# Side-chain recognition between a nanobody and argininosuccinate lyase

The starting design is a nanobody (VHH) of 119 residues, modelled against an acidic patch of strands and loops on argininosuccinate lyase from Rhodospirillales.

Starting design: EVQLVESGGGVVQPGRSLRLSCAASGFSLSDNTMSWVRQAPGKGLEWIGDISRREILRYNPSLKSLVTISRDDSTNTLYLQMNSLRAEDTAIYYCAKGFSRKTGDADLWGKGTLVTVSS

Target, possibly a single domain of the protein: MKNVAAKALLVVSSLFLMHGAALAGQQDFTIVNKTGYALKHIYVSENNNNSWDEDILGRDVLENGEYFEVSFGKAEKVCKWDMKVVYDDGESAVWSGLNLCQISKLTLKWNKNTGVTSAQTE

In silico complex, binder last:
Amino acid sequence: MKNVAAKALLVVSSLFLMHGAALAGQQDFTIVNKTGYALKHIYVSENNNNSWDEDILGRDVLENGEYFEVSFGKAEKVCKWDMKVVYDDGESAVWSGLNLCQISKLTLKWNKNTGVTSAQTE
Amino acid sequence: EVQLVESGGGVVQPGRSLRLSCAASGFSLSDNTMSWVRQAPGKGLEWIGDISRREILRYNPSLKSLVTISRDDSTNTLYLQMNSLRAEDTAIYYCAKGFSRKTGDADLWGKGTLVTVSS
Repeated sequence: MKNVAAKALLVVSSLFLMHGAALAGQQDFTIVNKTGYALKHIYVSENNNNSWDEDILGRDVLENGEYFEVSFGKAEKVCKWDMKVVYDDGESAVWSGLNLCQISKLTLKWNKNTGVTSAQTE
Repeated sequence: EVQLVESGGGVVQPGRSLRLSCAASGFSLSDNTMSWVRQAPGKGLEWIGDISRREILRYNPSLKSLVTISRDDSTNTLYLQMNSLRAEDTAIYYCAKGFSRKTGDADLWGKGTLVTVSS
């Protein structure tokens, strides 16, 4: 069960995609950590899955200011994914229904005044 | 026996492509996150990328346009495709199980295969 506290904000700053050739191809995107803190885990799973599938960091940590490219295999057809990020202290943020076929970049930020982690999409 | 064995290295001309293989024994690649890592002469380890159990790929942003990682579960073999090779791509290439970019450690290392890019 994906039962998580909703301490997340999605900020969309992407342009509308053109029809046809501008449709999202692969679910490839860049993930950027600008939260000021290290991320211990980044879980992804298909939208509406009852459990988290994989921590894409494995044994790794994504330090503040670091980024990497994420790609899915060519057989993957699902565009909508859920994502959970976990800080070193165990606090987390969750987004549901991210359309990774329409997102090329996801920048994570943290607001110390509100305690909210936001995801800026491009 | 549990091991990783890389192959496909050698001398190649600049601008050419090369595919490296990593054969795994004693465990399934599809149950693990697997990484490619390289070490140029006199340099530290440089993470290239990895492939998760579900085939979600992470890449070093500086190498993304040059490399593709794939896996063939029927042969238990991991691949690294490299394109448009340059002299700075000369390195020993390793596959690794459980590699950590933070520590430079892995649960299991391959023996390495040398790629020399030379005109």

All structures and outcomes here are computed predictions, untested by experiment. Residues are numbered sequentially along each chain, not by an antibody scheme.

The binder's CDR2 runs alongside a target strand, where binder E55, L57 and Y59 form backbone hydrogen bonds with target G73, S71 and E69, respectively. Binder I56 rests against target I56 and F72, while binder R58 lies across target L57 and F68 and pairs with target D60. Binder S52, R53 and R54 gather around target E54. From CDR3, R101 forms salt bridges with target D60 and E66, and D107 with target R59. Framework residues W47, P61 and K64 cover the target from Y67 to E69.

Each trial alters the best design so far, called the template, and is judged against it.

1. Following L57->T, the binder is predicted to bind less tightly. The leucine lies against target S71 and bonds to it through the backbone, whereas the threonine variant cannot be placed reliably. A short side chain that branches close to the backbone may fit this surface poorly. The starting design remains the template.

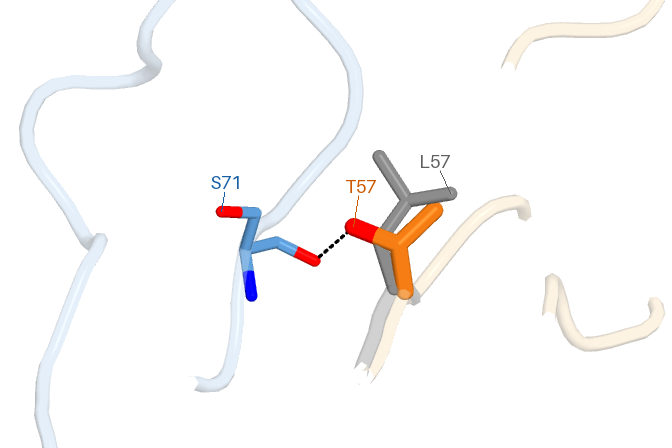
Binder L57->T beside target S71, with the old side chain in gray, the new one in orange and the target's residues in blue. Only one of the repeated predictions is pictured each time, with dashes for its possible hydrogen bonds; the description keeps to bonds found in a majority of the models.

2. The predicted effect of L57->Q on binding is positive. Glutamine keeps both the backbone hydrogen bond and the packing at target S71, so the contacts do not explain the gain. Its longer, more flexible side chain may settle more easily along the strand. Q57 enters the template.

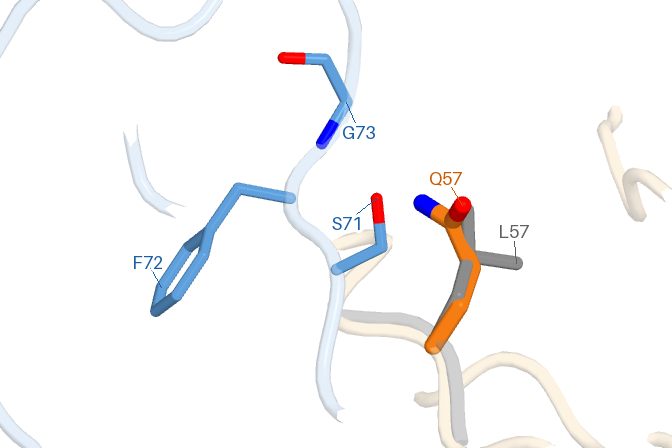
Binder L57->Q with target S71, F72 and G73.

3. If the binder takes on I56->E, its engagement with the target is expected to be severely impaired. The isoleucine sits against target I56 and F72, and with glutamate no dependable binding arrangement emerges. The likely cause is the cost of stripping water from a carboxylate to place it among hydrophobic groups on an already acidic surface. The template keeps I56.

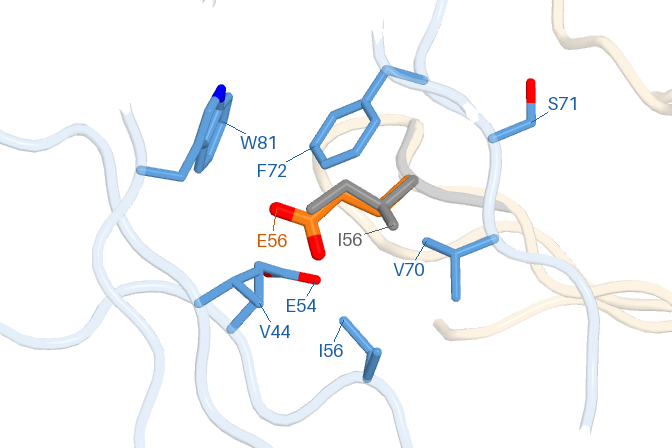
Binder I56->E, laid onto the template's pose, with target residues including E54, I56, F72 and W81.

4. Following R58->K/D107->E, modelled binding is weaker. Binder E107 retains the salt bridge to target R59, and binder K58 the one to target D60. The lysine, however, gives up arginine's hydrogen bond to the backbone of target I56 and its packing against target D60, and binder R54 no longer rests on target E46. These losses suggest that lysine is responsible, although the trial does not separate the substitutions. Neither is kept.

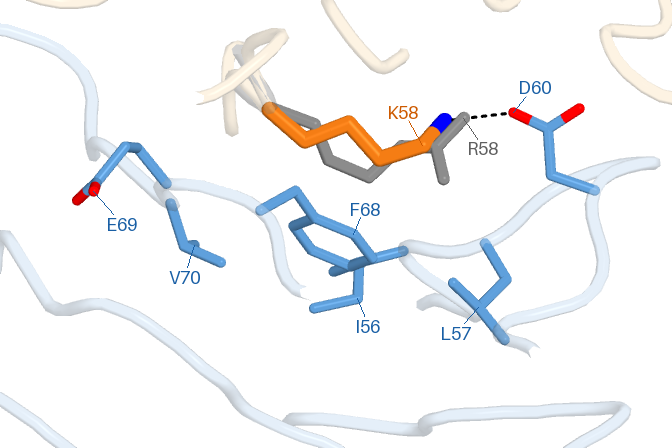
Binder R58->K with target I56, L57, D60 and F68.

5. The computed effect of I56->Y is strongly negative. In place of isoleucine's fit against target I56 and F72, there is no trustworthy model of the complex. Taken with the glutamate result, this suggests a site that selects for both compactness and nonpolar character, with too little room for a phenol ring. The template is unchanged.

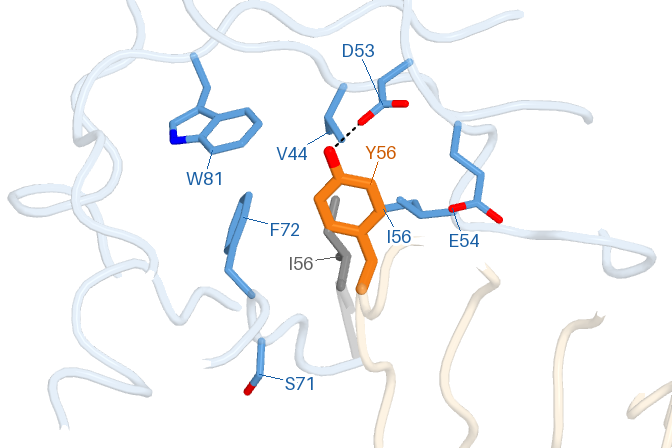
Binder I56->Y among target V44, I56, F72 and W81.

6. If the binder takes on R58->K/R101->K, its predicted engagement is greatly impaired. In the template both arginines converge on target D60, and R101 also reaches target E66. The variant's position on the target is uncertain. Since charge is conserved, the broad, hydrogen-bonding guanidinium group probably matters at one or both sites. Both arginines stay.

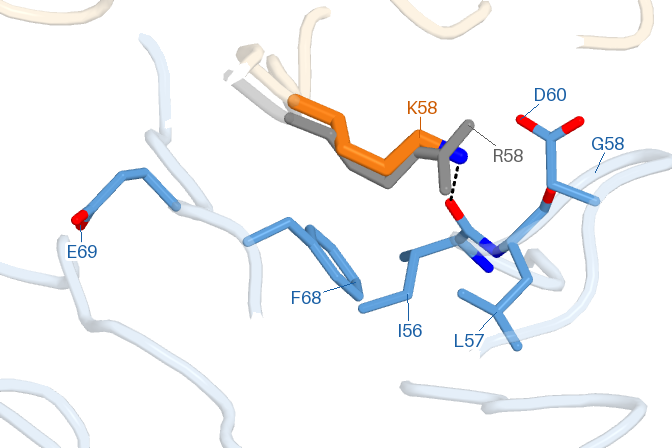
Binder R58->K with target I56, L57, G58, D60 and F68.

7. Following R54->Q/Y59->R, the binder is expected to hold the target less tightly. In the template, R54 forms salt bridges with target E46, D53 and E76, while Y59 bonds to the backbone of target E69 and leans on target S71. The variant has no reliable placement. Removing a positive charge from the acidic cluster is a plausible cause, but either substitution could contribute. Neither is carried forward.

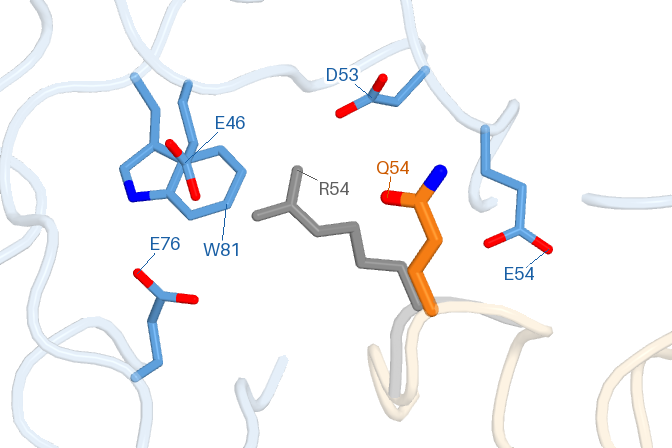
Binder R54->Q near target E46, D53, E54, E76 and W81.

8. The effect of S52->K on modelled binding is negative. Serine's hydrogen bond to target E54 gives way to packing against target I56 and a hydrogen bond to that residue's backbone. Farther off, binder R101 loses its salt bridges to target D60 and E66. The long lysine may gain its local contacts by shifting the rest of the interface. The template retains S52.

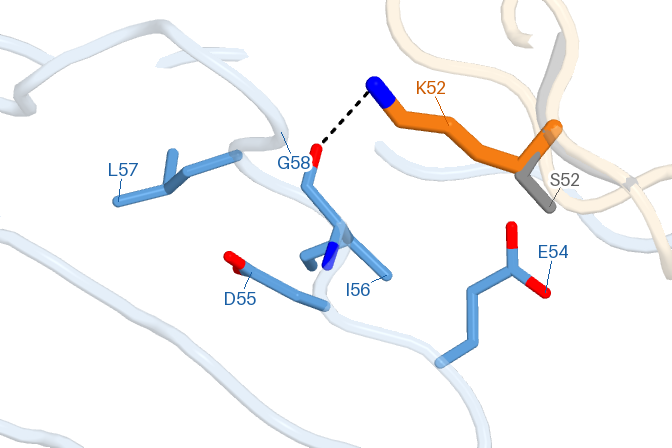
Binder S52->K beside the target segment from E54 to G58.

9. If the binder takes on S52->N, its engagement is predicted to be roughly preserved. Asparagine only grazes target E54 and I56, without serine's hydrogen bond. The backbone bond from binder E55 to target G73 also disappears, as does the packing of binder R54 against target E46. These contacts appear dispensable in this setting. With no clear gain, the template stands.

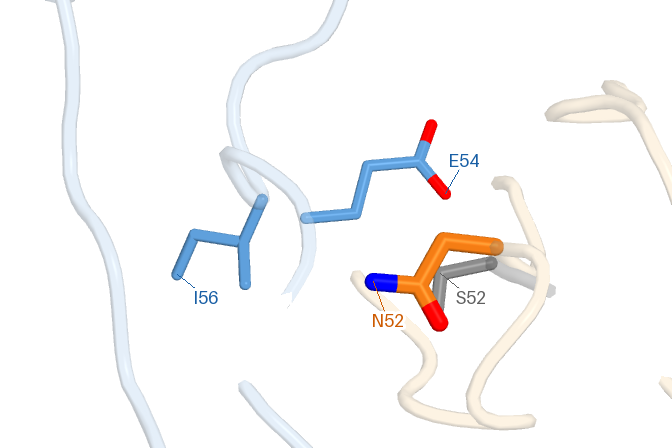
Binder S52->N with target E54 and I56.

10. Following R53->H, the computed binding weakens. Histidine keeps the hydrogen bond to the backbone of target D53, but offers target E54 a hydrogen bond where arginine provides packing and a salt bridge. A shorter, mostly uncharged side chain is presumably a poorer partner for this acidic loop. R53 stays in the template.

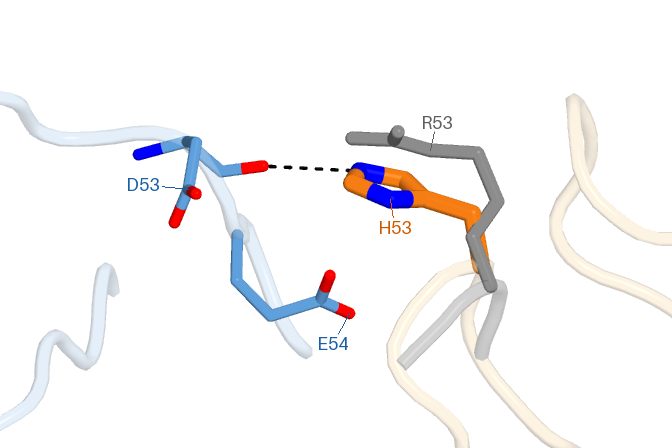
Binder R53->H with target D53 and E54.

11. The predicted effect of S52->T/Q57->A is about neutral. Binder T52 rests on target I56 but lacks serine's hydrogen bond to target E54. Binder A57 keeps the backbone bond to target S71 and gives up the packing there. A gain at one position may offset a loss at the other, though this trial alone cannot show it. The pair is not adopted.

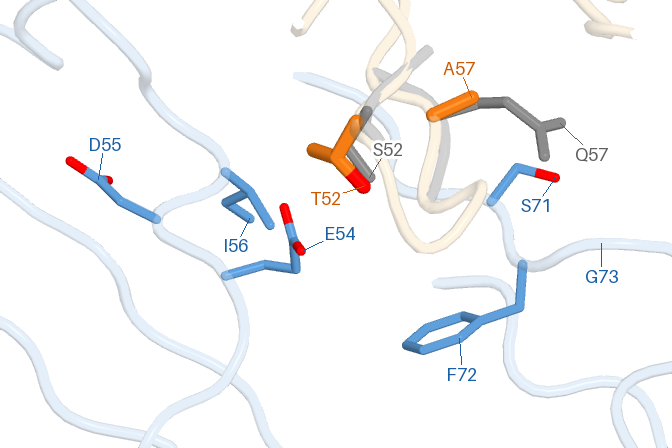
Binder S52->T/Q57->A with target E54, I56, S71 and F72.

12. If the binder takes on Y59->H, its modelled engagement stays much the same. The backbone hydrogen bond to target E69 survives, tyrosine's contact with target S71 is lost, and binder K64 gains a salt bridge to target E69. The tyrosine side chain may contribute little, or the new salt bridge may make up for it. The template keeps Y59.

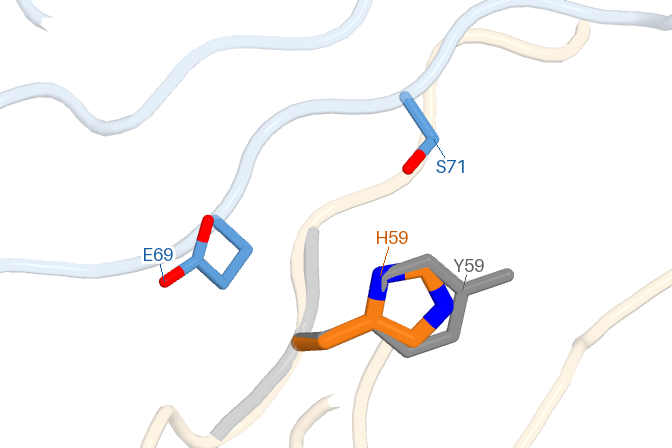
Binder Y59->H with target E69 and S71.

13. Following S52->T alone, the binder is predicted to bind more tightly. Here threonine keeps serine's hydrogen bond to target E54 and adds packing against target I56. Its extra methyl group seems to fill a small space that asparagine and lysine use less well. The result also implies that alanine at binder position 57 cancels this benefit in trial 11. T52 joins Q57 in the template.

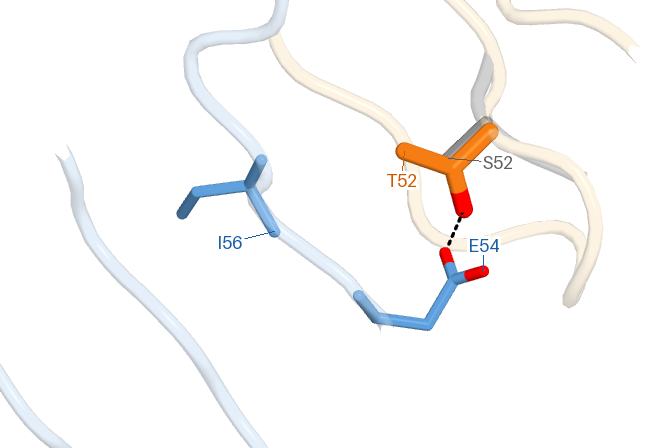
Binder S52->T with target E54 and I56.

14. The computed effect of R58->K/Y59->F is negative. Lysine again keeps the salt bridge to target D60 but misses the backbone of target I56. Phenylalanine keeps the backbone bond to target E69 but loses the packing at target S71. Elsewhere, binder T52 loses its packing against target I56, and binder R101 its salt bridge to target D60 and its hydrogen bond to the backbone of target V61. Binder D50 also comes close to the like-charged target D60. Arginine may help organize this region, although the paired substitution leaves the cause open. The template is unchanged.

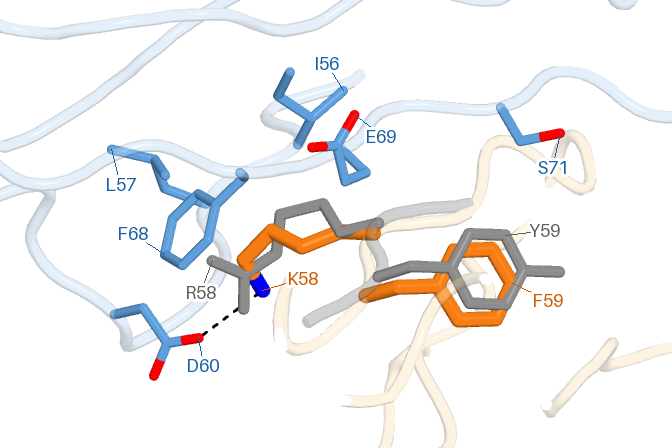
Binder R58->K/Y59->F with target I56, D60, F68, E69 and S71.

15. If the binder takes on Q57->M/S100->N, its engagement is expected to be enhanced. Methionine preserves glutamine's contacts with target S71 and extends to target F72, an aromatic partner well suited to a flexible, sulfur-containing side chain. Asparagine lies against target R59, as serine does, and adds a hydrogen bond to its backbone. Either or both could account for the gain, and both enter the template.

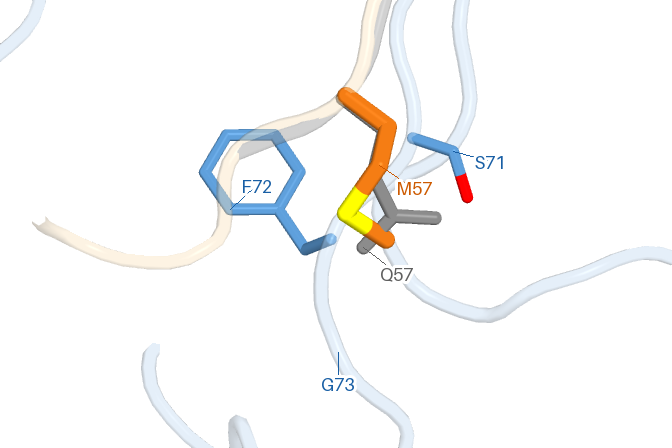
Binder Q57->M with target S71, F72 and G73.

The best design overall is that of trial 15, which differs from the start by S52->T/L57->M/S100->N. Its predicted binding is far better than that of the starting design, and its interface is modelled with moderate confidence.

Final design: EVQLVESGGGVVQPGRSLRLSCAASGFSLSDNTMSWVRQAPGKGLEWIGDITRREIMRYNPSLKSLVTISRDDSTNTLYLQMNSLRAEDTAIYYCAKGFNRKTGDADLWGKGTLVTVSS

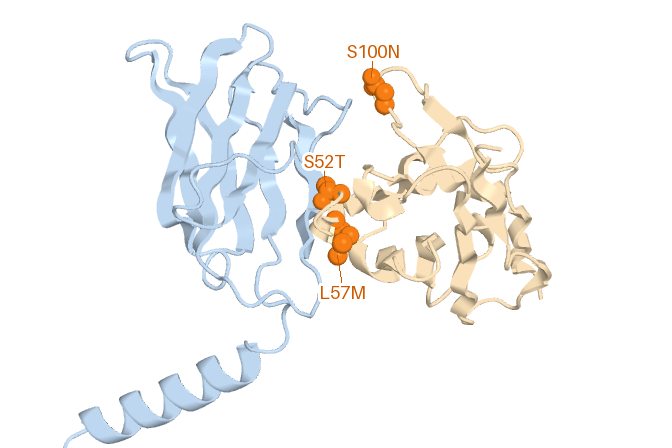
The final complex, with the target in pale blue, the binder in pale orange and the side chains that differ from the start as orange spheres.

The predictions favor a binder whose CDR2 pairs backbone to backbone with the target from E69 to G73 and sets a compact hydrophobic side chain, I56, against target I56 and F72. Around this core they favor arginines facing the target's acids: binder R53 at target E54, and binder R58 and R101 at target D60. The evidence for R58 and R101 comes only from paired substitutions. The case for binder R54 is less certain still, since its salt bridges are absent from the final model.

At binder position 52 the preferred residue is threonine, small and able both to hydrogen-bond and to pack. Position 57 does best with a long, flexible side chain, either glutamine or methionine, the latter assessed only alongside N100. Position 59 accepts histidine as well as tyrosine. The predictions argue most strongly against an acidic or bulky aromatic residue at binder position 56 and against replacing both R58 and R101 with lysine. They also disfavor lysine at 52, histidine at 53 and threonine at 57.